Minibinder variants against an AIG2 family protein from Alicyclobacillus

Target sequence: MGHHTVFVYGTLRRGEPNRIVMEPHLVRDLGRGRIRGVLYDWGAYPAATLDEDGVIAGEWVVVTDEGLLALDELEDYPELYTRTVVSDLVRDLRGWVYCMPAERARRGGPRVSGGDWVAHVAKRRGPR

Starting binder sequence: MSEKEKVKKTTEDALKPVTEASAKNQEAAASAITALDKEFKKVAKKLKSKRAEKILSALAKALSPEKDLKAKADLVEETLGNIDRLVDILMAQ

A model of the two together, with the target as the first chain:
Amino acid sequence: MGHHTVFVYGTLRRGEPNRIVMEPHLVRDLGRGRIRGVLYDWGAYPAATLDEDGVIAGEWVVVTDEGLLALDELEDYPELYTRTVVSDLVRDLRGWVYCMPAERARRGGPRVSGGDWVAHVAKRRGPR
Amino acid sequence: MSEKEKVKKTTEDALKPVTEASAKNQEAAASAITALDKEFKKVAKKLKSKRAEKILSALAKALSPEKDLKAKADLVEETLGNIDRLVDILMAQ
């Protein structure tokens, strides 16, 4: 039984709408992290680029083999998102992240200032 | 009623019985999850979205009958708390 470390930065983060999809497959929640890259706002969900200067806020998780397959299905990999291995900027952690080439991500919407999808969405909705 | 409001209502109506059934027993919860799966398939077909189908199928699977009844109810309540944003995701291209 294989385990996979994954960085999640959007709808799969704690408290976000798609988190429930990942929950059955979650082996460990490794907590908050940061990677190099830029987020783009595609309306209902973000897209990450890894070849642009910026910081993306997210969370590291460990999922089962079945979990990675469920995430691939959810993210429409490899058609909508691809994935590659990245390292945290500070922590000794590395794993998968779902991402896009920058030119594709830019076509879907504007940059997310600060690289934090959860904070960004909270600002768009205003106070609770 | 707008299309977004219809999708929201249908999705909420499919989810709420799972919470109620989970308060009763495992058999009631299993029946509610079967009904939820049927309703989610109807929503996905109406939206004509492969991604919505994948999301709704994954949500139904996450509520598997083998899970703790309280945990299922808690997951449904969390999903209902995010319902507007879930609907936005389902209706996105």

All structures and binding changes described here were computed, not measured, and reflect how a prediction model judged each variant's interface.

Trial 1 changed binder arginine 51 to valine, in helix 3, and gave a predicted loss. The arginine had formed a salt bridge with target Glu75 and hydrogen bonds to Tyr45 and the Leu74 backbone. Valine's side chain can do neither, and the variant could not be placed reliably.

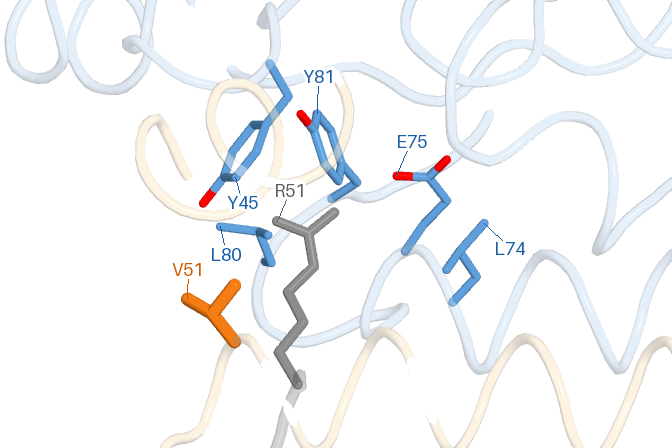
Arginine 51 to valine, overlaid on the earlier pose near target Tyr45 and Glu75, with the old side chain gray, the new orange and target residues blue. Dashes in these pictures mark polar contacts in a single prediction; some don't hold up in repeat predictions, and the text doesn't count them.

In trial 2, arginine 85 to valine, in binder helix 4, was predicted to be strongly deleterious. Arg85 had paired with target Glu16 and lain against Pro17, Val121 and Arg125. No dependable pose emerged, probably because valine lacks both the charge and the reach.

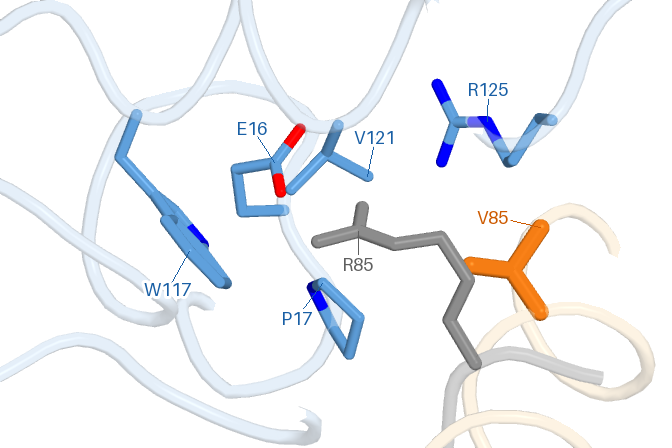
Arginine 85 to valine, near target Glu16, Pro17 and Val121.

Trial 3 combined binder lysine 54 to valine, asparagine 82 to tyrosine and arginine 85 to asparagine, for a large predicted loss. The original residues had supplied salt bridges to target Asp76 and Glu16 and a hydrogen bond to the Gly15 backbone. The new pose was uncertain, and no single mutation could be blamed.

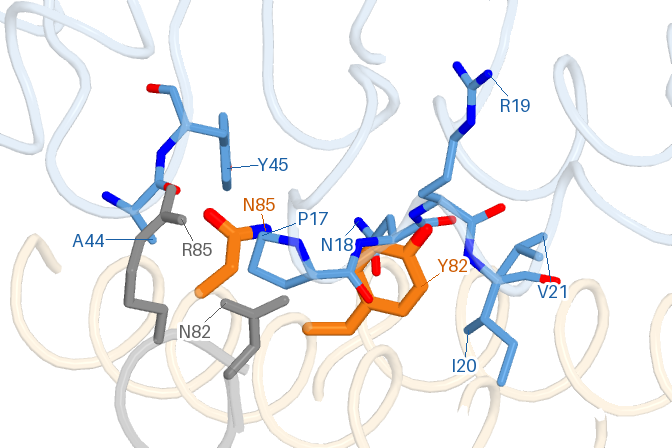
Arginine 85 to asparagine and asparagine 82 to tyrosine, overlaid on the earlier pose near target Pro17.

Alanine 58 to lysine, in trial 4, was predicted to be very harmful. This alanine in binder helix 3 had rested against target Val21. A long, charged side chain probably fits poorly on that hydrophobic spot, though there was no trustworthy pose to confirm it.

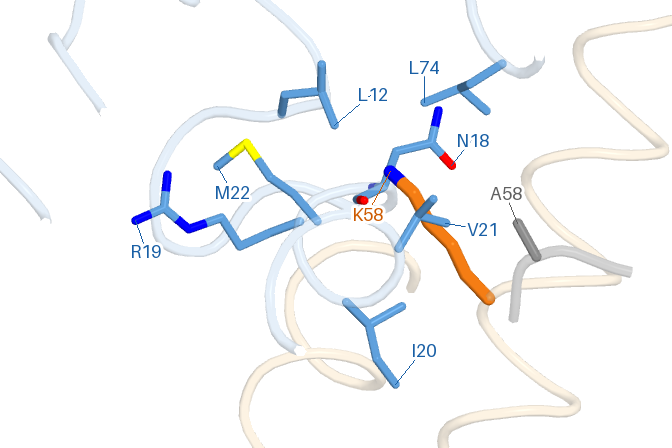
Alanine 58 to lysine, overlaid on the earlier pose near target Ile20 and Val21.

Trial 5 changed lysine 54 to isoleucine, in binder helix 3, and brought a large predicted gain. The lysine had touched target Glu73 and paired with Asp76. Isoleucine gave up that salt bridge but kept Glu73 and added Val21 and Leu74, suggesting that covering this hydrophobic patch mattered more. Nearby, binder Lys50, Ile55 and Ala58 gained contacts, while Arg51 lost its salt bridge. This variant replaced the start as the working design.

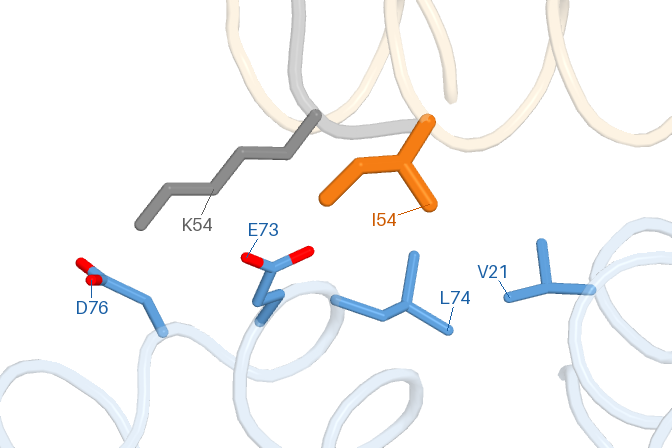
Lysine 54 to isoleucine, near target Val21, Glu73, Leu74 and Asp76.

Trial 6 paired binder isoleucine 54 to asparagine with aspartate 88 to phenylalanine, and the predicted loss was large. One mutation put a polar group where isoleucine had covered target Val21 and Leu74, and the other added bulk where aspartate had grazed target Ala44. Either could have contributed, and the binder's placement was unresolved.

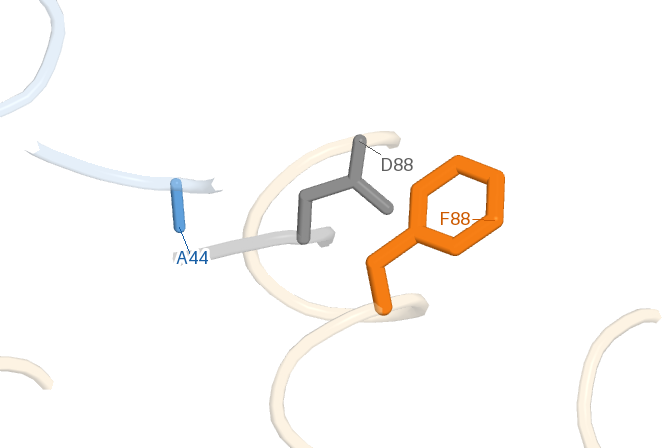
Aspartate 88 to phenylalanine, overlaid on the earlier pose near target Ala44.

In trial 7, binder isoleucine 54 to tyrosine was predicted to be deleterious. Tyrosine retained target Glu73 and Leu74 but exchanged Val21 for Ala70, and the contacts that binder Lys50, Ile55 and Ala58 had gained disappeared. The ring seemed to fit less snugly than isoleucine.

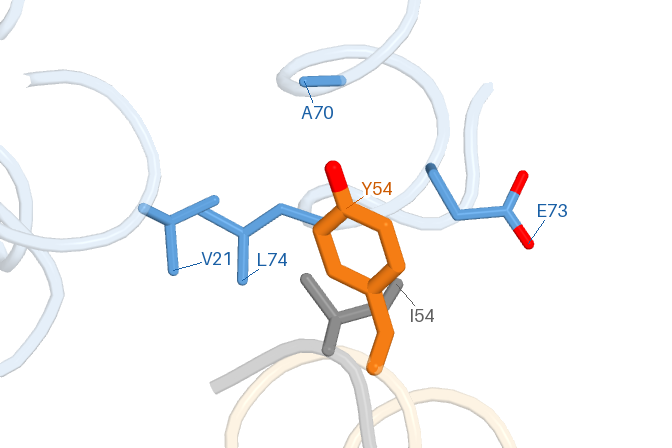
Isoleucine 54 to tyrosine, near target Val21, Ala70 and Leu74.

Trial 8 made two binder mutations, alanine 62 to tyrosine in helix 3 and aspartate 84 to asparagine in helix 4, with a large predicted loss. Neither position touched the target consistently before or after. Binder Lys50 parted from target Glu73, but that hardly explained so large an effect.

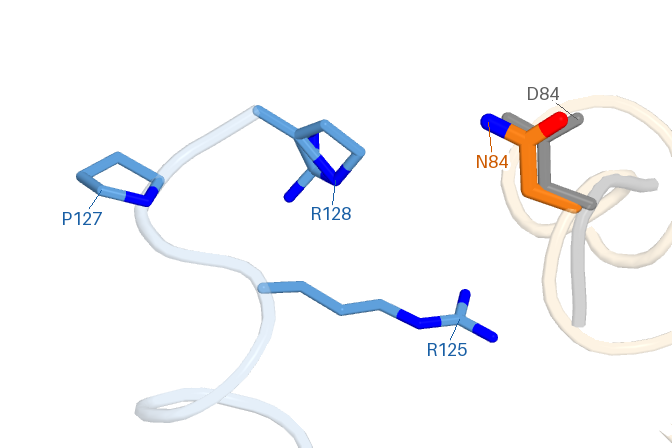
Aspartate 84 to asparagine, near target Arg125, Pro127 and Arg128.

Glutamate 78 to aspartate and aspartate 88 to tyrosine, both in binder helix 4, were together predicted to be very harmful in trial 9. The original residues had only brushed target Gly15 and Ala44, respectively, and the variant had no reliable pose. As in trial 6, an aromatic residue at 88 was a possible cause, but it was not tested alone.

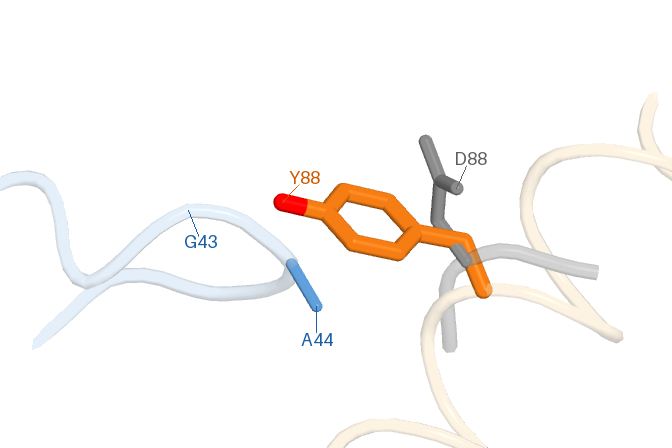
Aspartate 88 to tyrosine, near target Gly43 and Ala44.

Trial 10 changed valine 7 to isoleucine and alanine 23 to serine, in binder helix 1, and was predicted to be beneficial. Neither position had a lasting target contact in either design, so any effect was presumably indirect, perhaps through the binder's fold. Both mutations entered the working design.

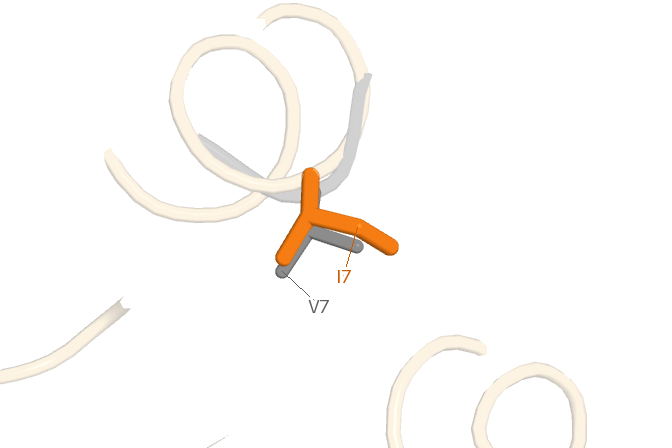
Valine 7 to isoleucine, with no target residue close enough to show.

In trial 11, threonine 19 to leucine was predicted to be neutral. Neither side chain at this site in binder helix 1 engaged the target steadily, and the working design stayed as it was.

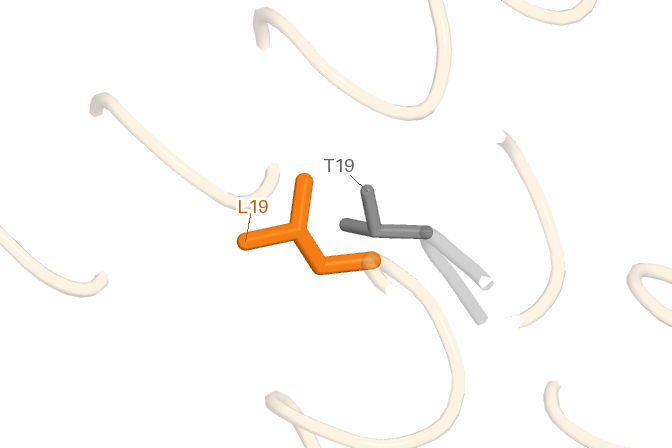
Threonine 19 to leucine, with no target residue close enough to show.

Trial 12, binder arginine 51 to tryptophan, produced a large predicted loss. In the working design the arginine leaned on target Tyr45. A rigid, bulky ring may be a poor substitute for that flexible, charged chain, although the variant's pose was too uncertain to tell.

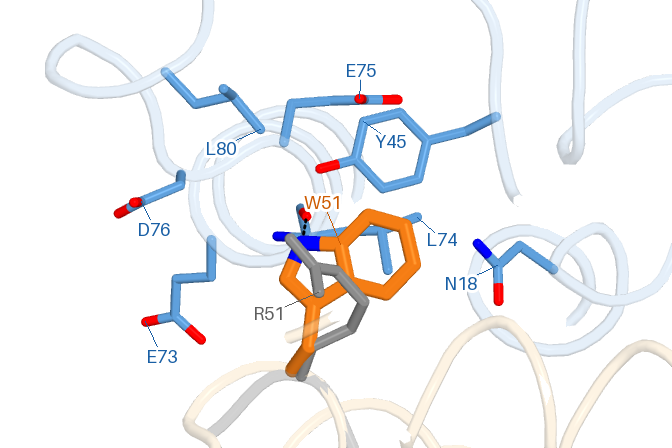
Arginine 51 to tryptophan, near target Tyr45, Leu74 and Glu75.

Isoleucine 89 to tryptophan, in binder helix 4, was predicted to be strongly deleterious in trial 13. Isoleucine had sat against target Thr11, Pro17 and Ala44. Tryptophan left Pro17 and extended to Asn18, Tyr45 and Leu74. Touching more of the target evidently did not mean fitting it better.

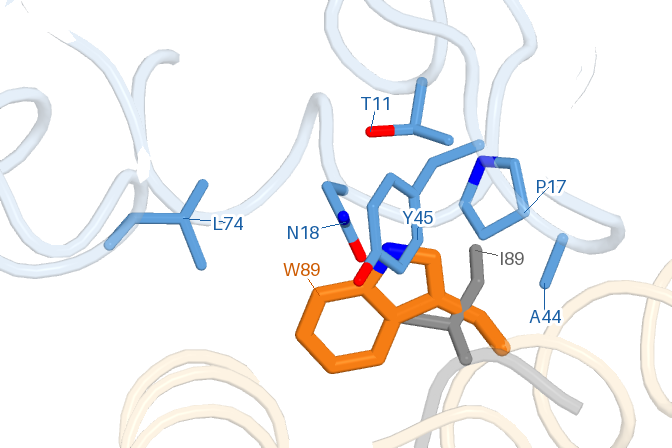
Isoleucine 89 to tryptophan, near target Thr11, Pro17, Ala44 and Tyr45.

Trial 14 combined binder isoleucine 55 to leucine with aspartate 84 to leucine and gave a large predicted loss. The binder adopted a different pose, with residue 55 in helix 3 moving from target Asn18 and Leu74 to Tyr45. Binder residue 84 still made no regular contact, and either mutation could have caused the shift.

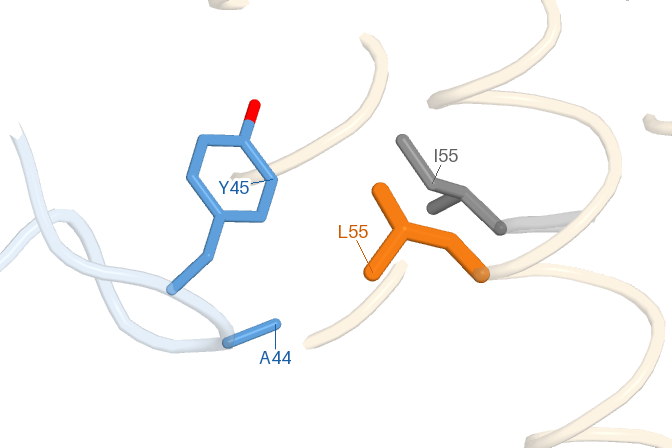
Isoleucine 55 to leucine, with the old binder overlaid on the new pose near target Ala44 and Tyr45.

In trial 15, binder alanine 58 to asparagine with arginine 85 to valine was predicted to be very harmful. The pair replaced a methyl group facing target Ile20 and Val21 with a larger polar group and removed the charge that paired with target Glu16. No convincing pose was found, as with Val85 alone in trial 2.

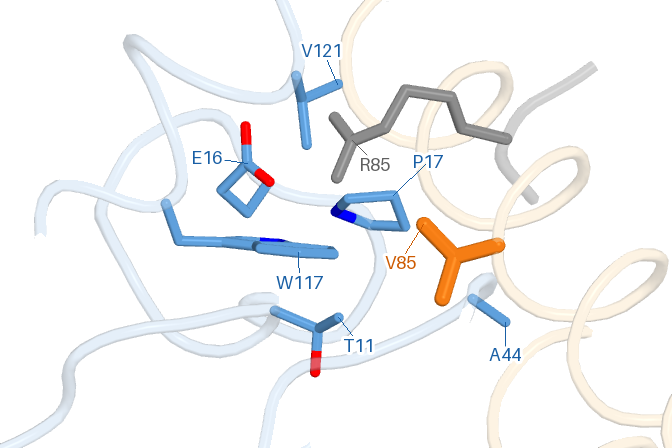
Arginine 85 to valine, overlaid on the earlier pose near target Glu16 and Pro17.

Trial 16 changed binder threonine 19 to leucine, leucine 59 to isoleucine and leucine 75 to isoleucine, for a predicted gain. Residue 59 in helix 3 still pressed on target Ile20, residue 75 in helix 4 still skimmed it, and binder Asn82 regained contact with target Pro17. Leu19 alone had been neutral, hinting at a better fit around target Ile20, but neither isoleucine was tested separately. All three joined the working design.

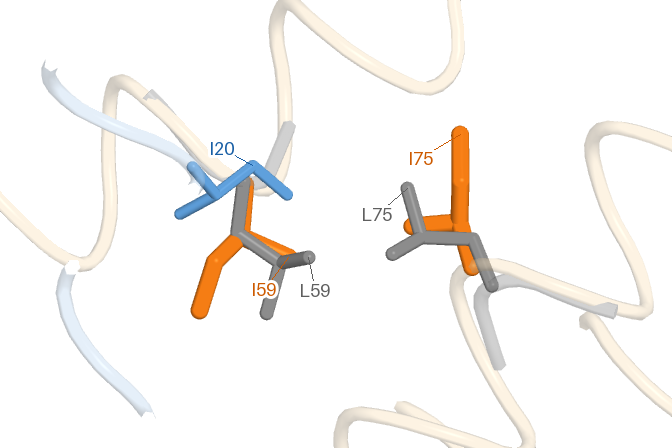
Leucine 59 to isoleucine and leucine 75 to isoleucine, near target Ile20.

Trial 17 introduced binder threonine 10 to alanine, glutamate 20 to asparagine and arginine 85 to asparagine, and was predicted to be harmful. The first two lay off the interface, in helix 1. Asn85 kept target Pro17 and hydrogen-bonded to Arg125 but lost Glu16 and Val121. The salt bridge may have been worth more than the new bond, even though arginine had sat near the target's positive Arg124 and Arg125.

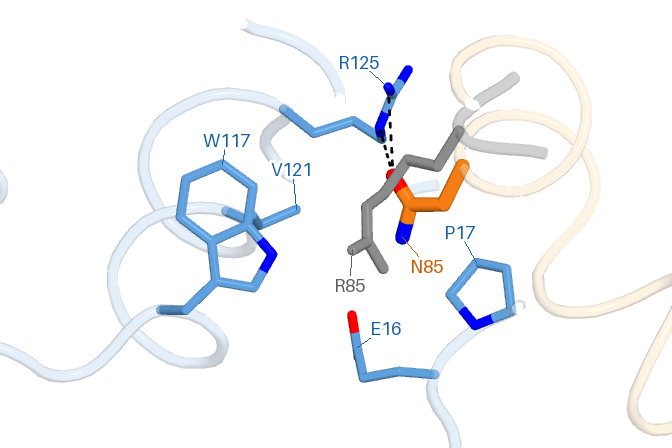
Arginine 85 to asparagine, near target Glu16, Pro17 and Arg125.

Binder glutamate 78 to aspartate, alone in trial 18, was predicted to be harmless. The shorter side chain lost only a glancing contact with target Gly15, and it was not carried forward. This pointed toward binder Tyr88 as the problem in trial 9, although the background differed.

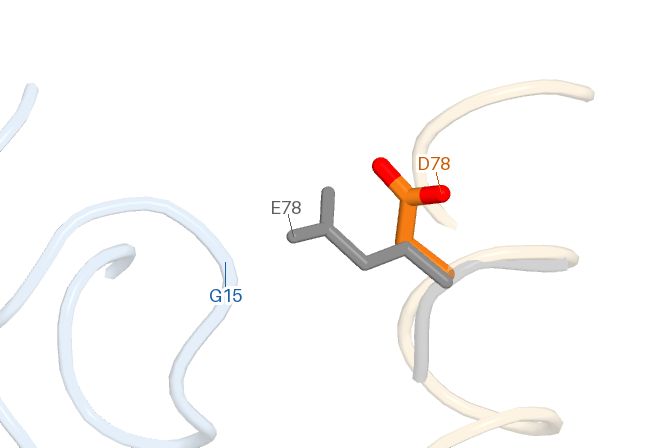
Glutamate 78 to aspartate, near target Gly15.

Trial 19 changed binder arginine 51 to alanine, isoleucine 75 to leucine and glutamate 78 to leucine, and the predicted loss was large. Ala51 gave up light contacts with target Tyr45 and Leu80, and binder Leu78 no longer reached target Gly15. Binder Leu75 settled against target Ile20 as binder Ile59 left it, and binder Asn82 lost target Pro17. The individual effects could not be separated.

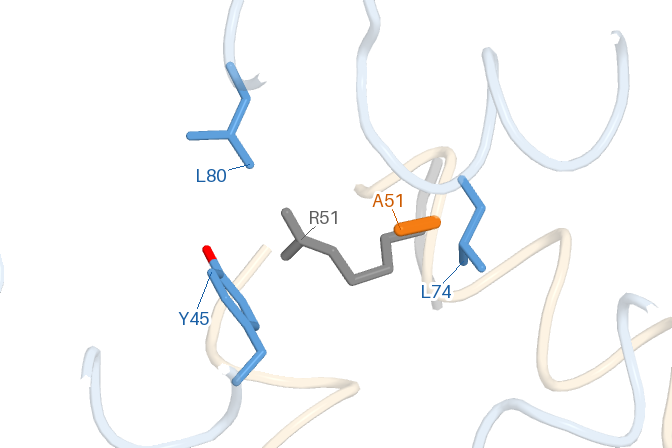
Arginine 51 to alanine, near target Tyr45, Leu74 and Leu80.

The best design overall came from trial 16, with a large predicted gain over the start. Its changed residues were Ile7, Leu19, Ser23, Ile54, Ile59 and Ile75.

Final binder sequence: MSEKEKIKKTTEDALKPVLEASSKNQEAAASAITALDKEFKKVAKKLKSKRAEIILSAIAKALSPEKDLKAKADIVEETLGNIDRLVDILMAQ

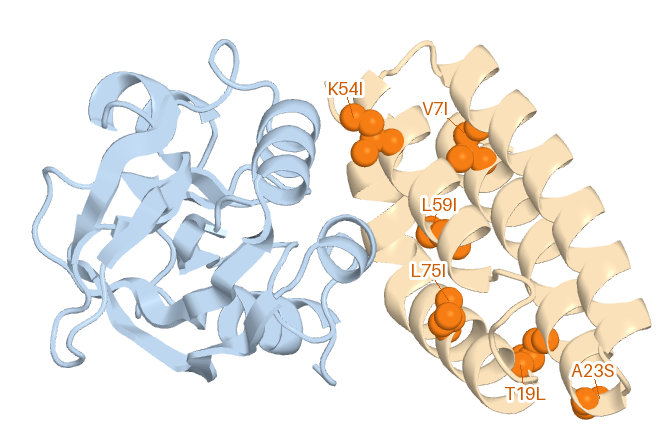
The final complex, with the target pale blue, the binder pale orange and side chains that differ from the start as orange spheres.

The predictions favored compact hydrophobic side chains along binder helix 3, covering target Ile20, Val21 and Leu74. Isoleucine at binder position 54 was the clearest preference, outperforming both lysine and tyrosine. Ile55, Ile59 and the small Ala58 and Ala62 completed that face, with Lys50 against target Glu73. On helix 4, the favored arrangement had Asn82 hydrogen-bonding to the target's Gly15 backbone, a long, positive Arg85 pairing with target Glu16, and Ile89 fitting against target Thr11, Pro17 and Ala44.

On the binder, the predictions argued against lysine at 58, tryptophan at 89, valine at 85, and valine or tryptophan in place of Arg51, despite that arginine's light final contacts. Aromatic residues at 88 and asparagine at 54, 58 or 85 also looked unfavorable, though they appeared only alongside other mutations.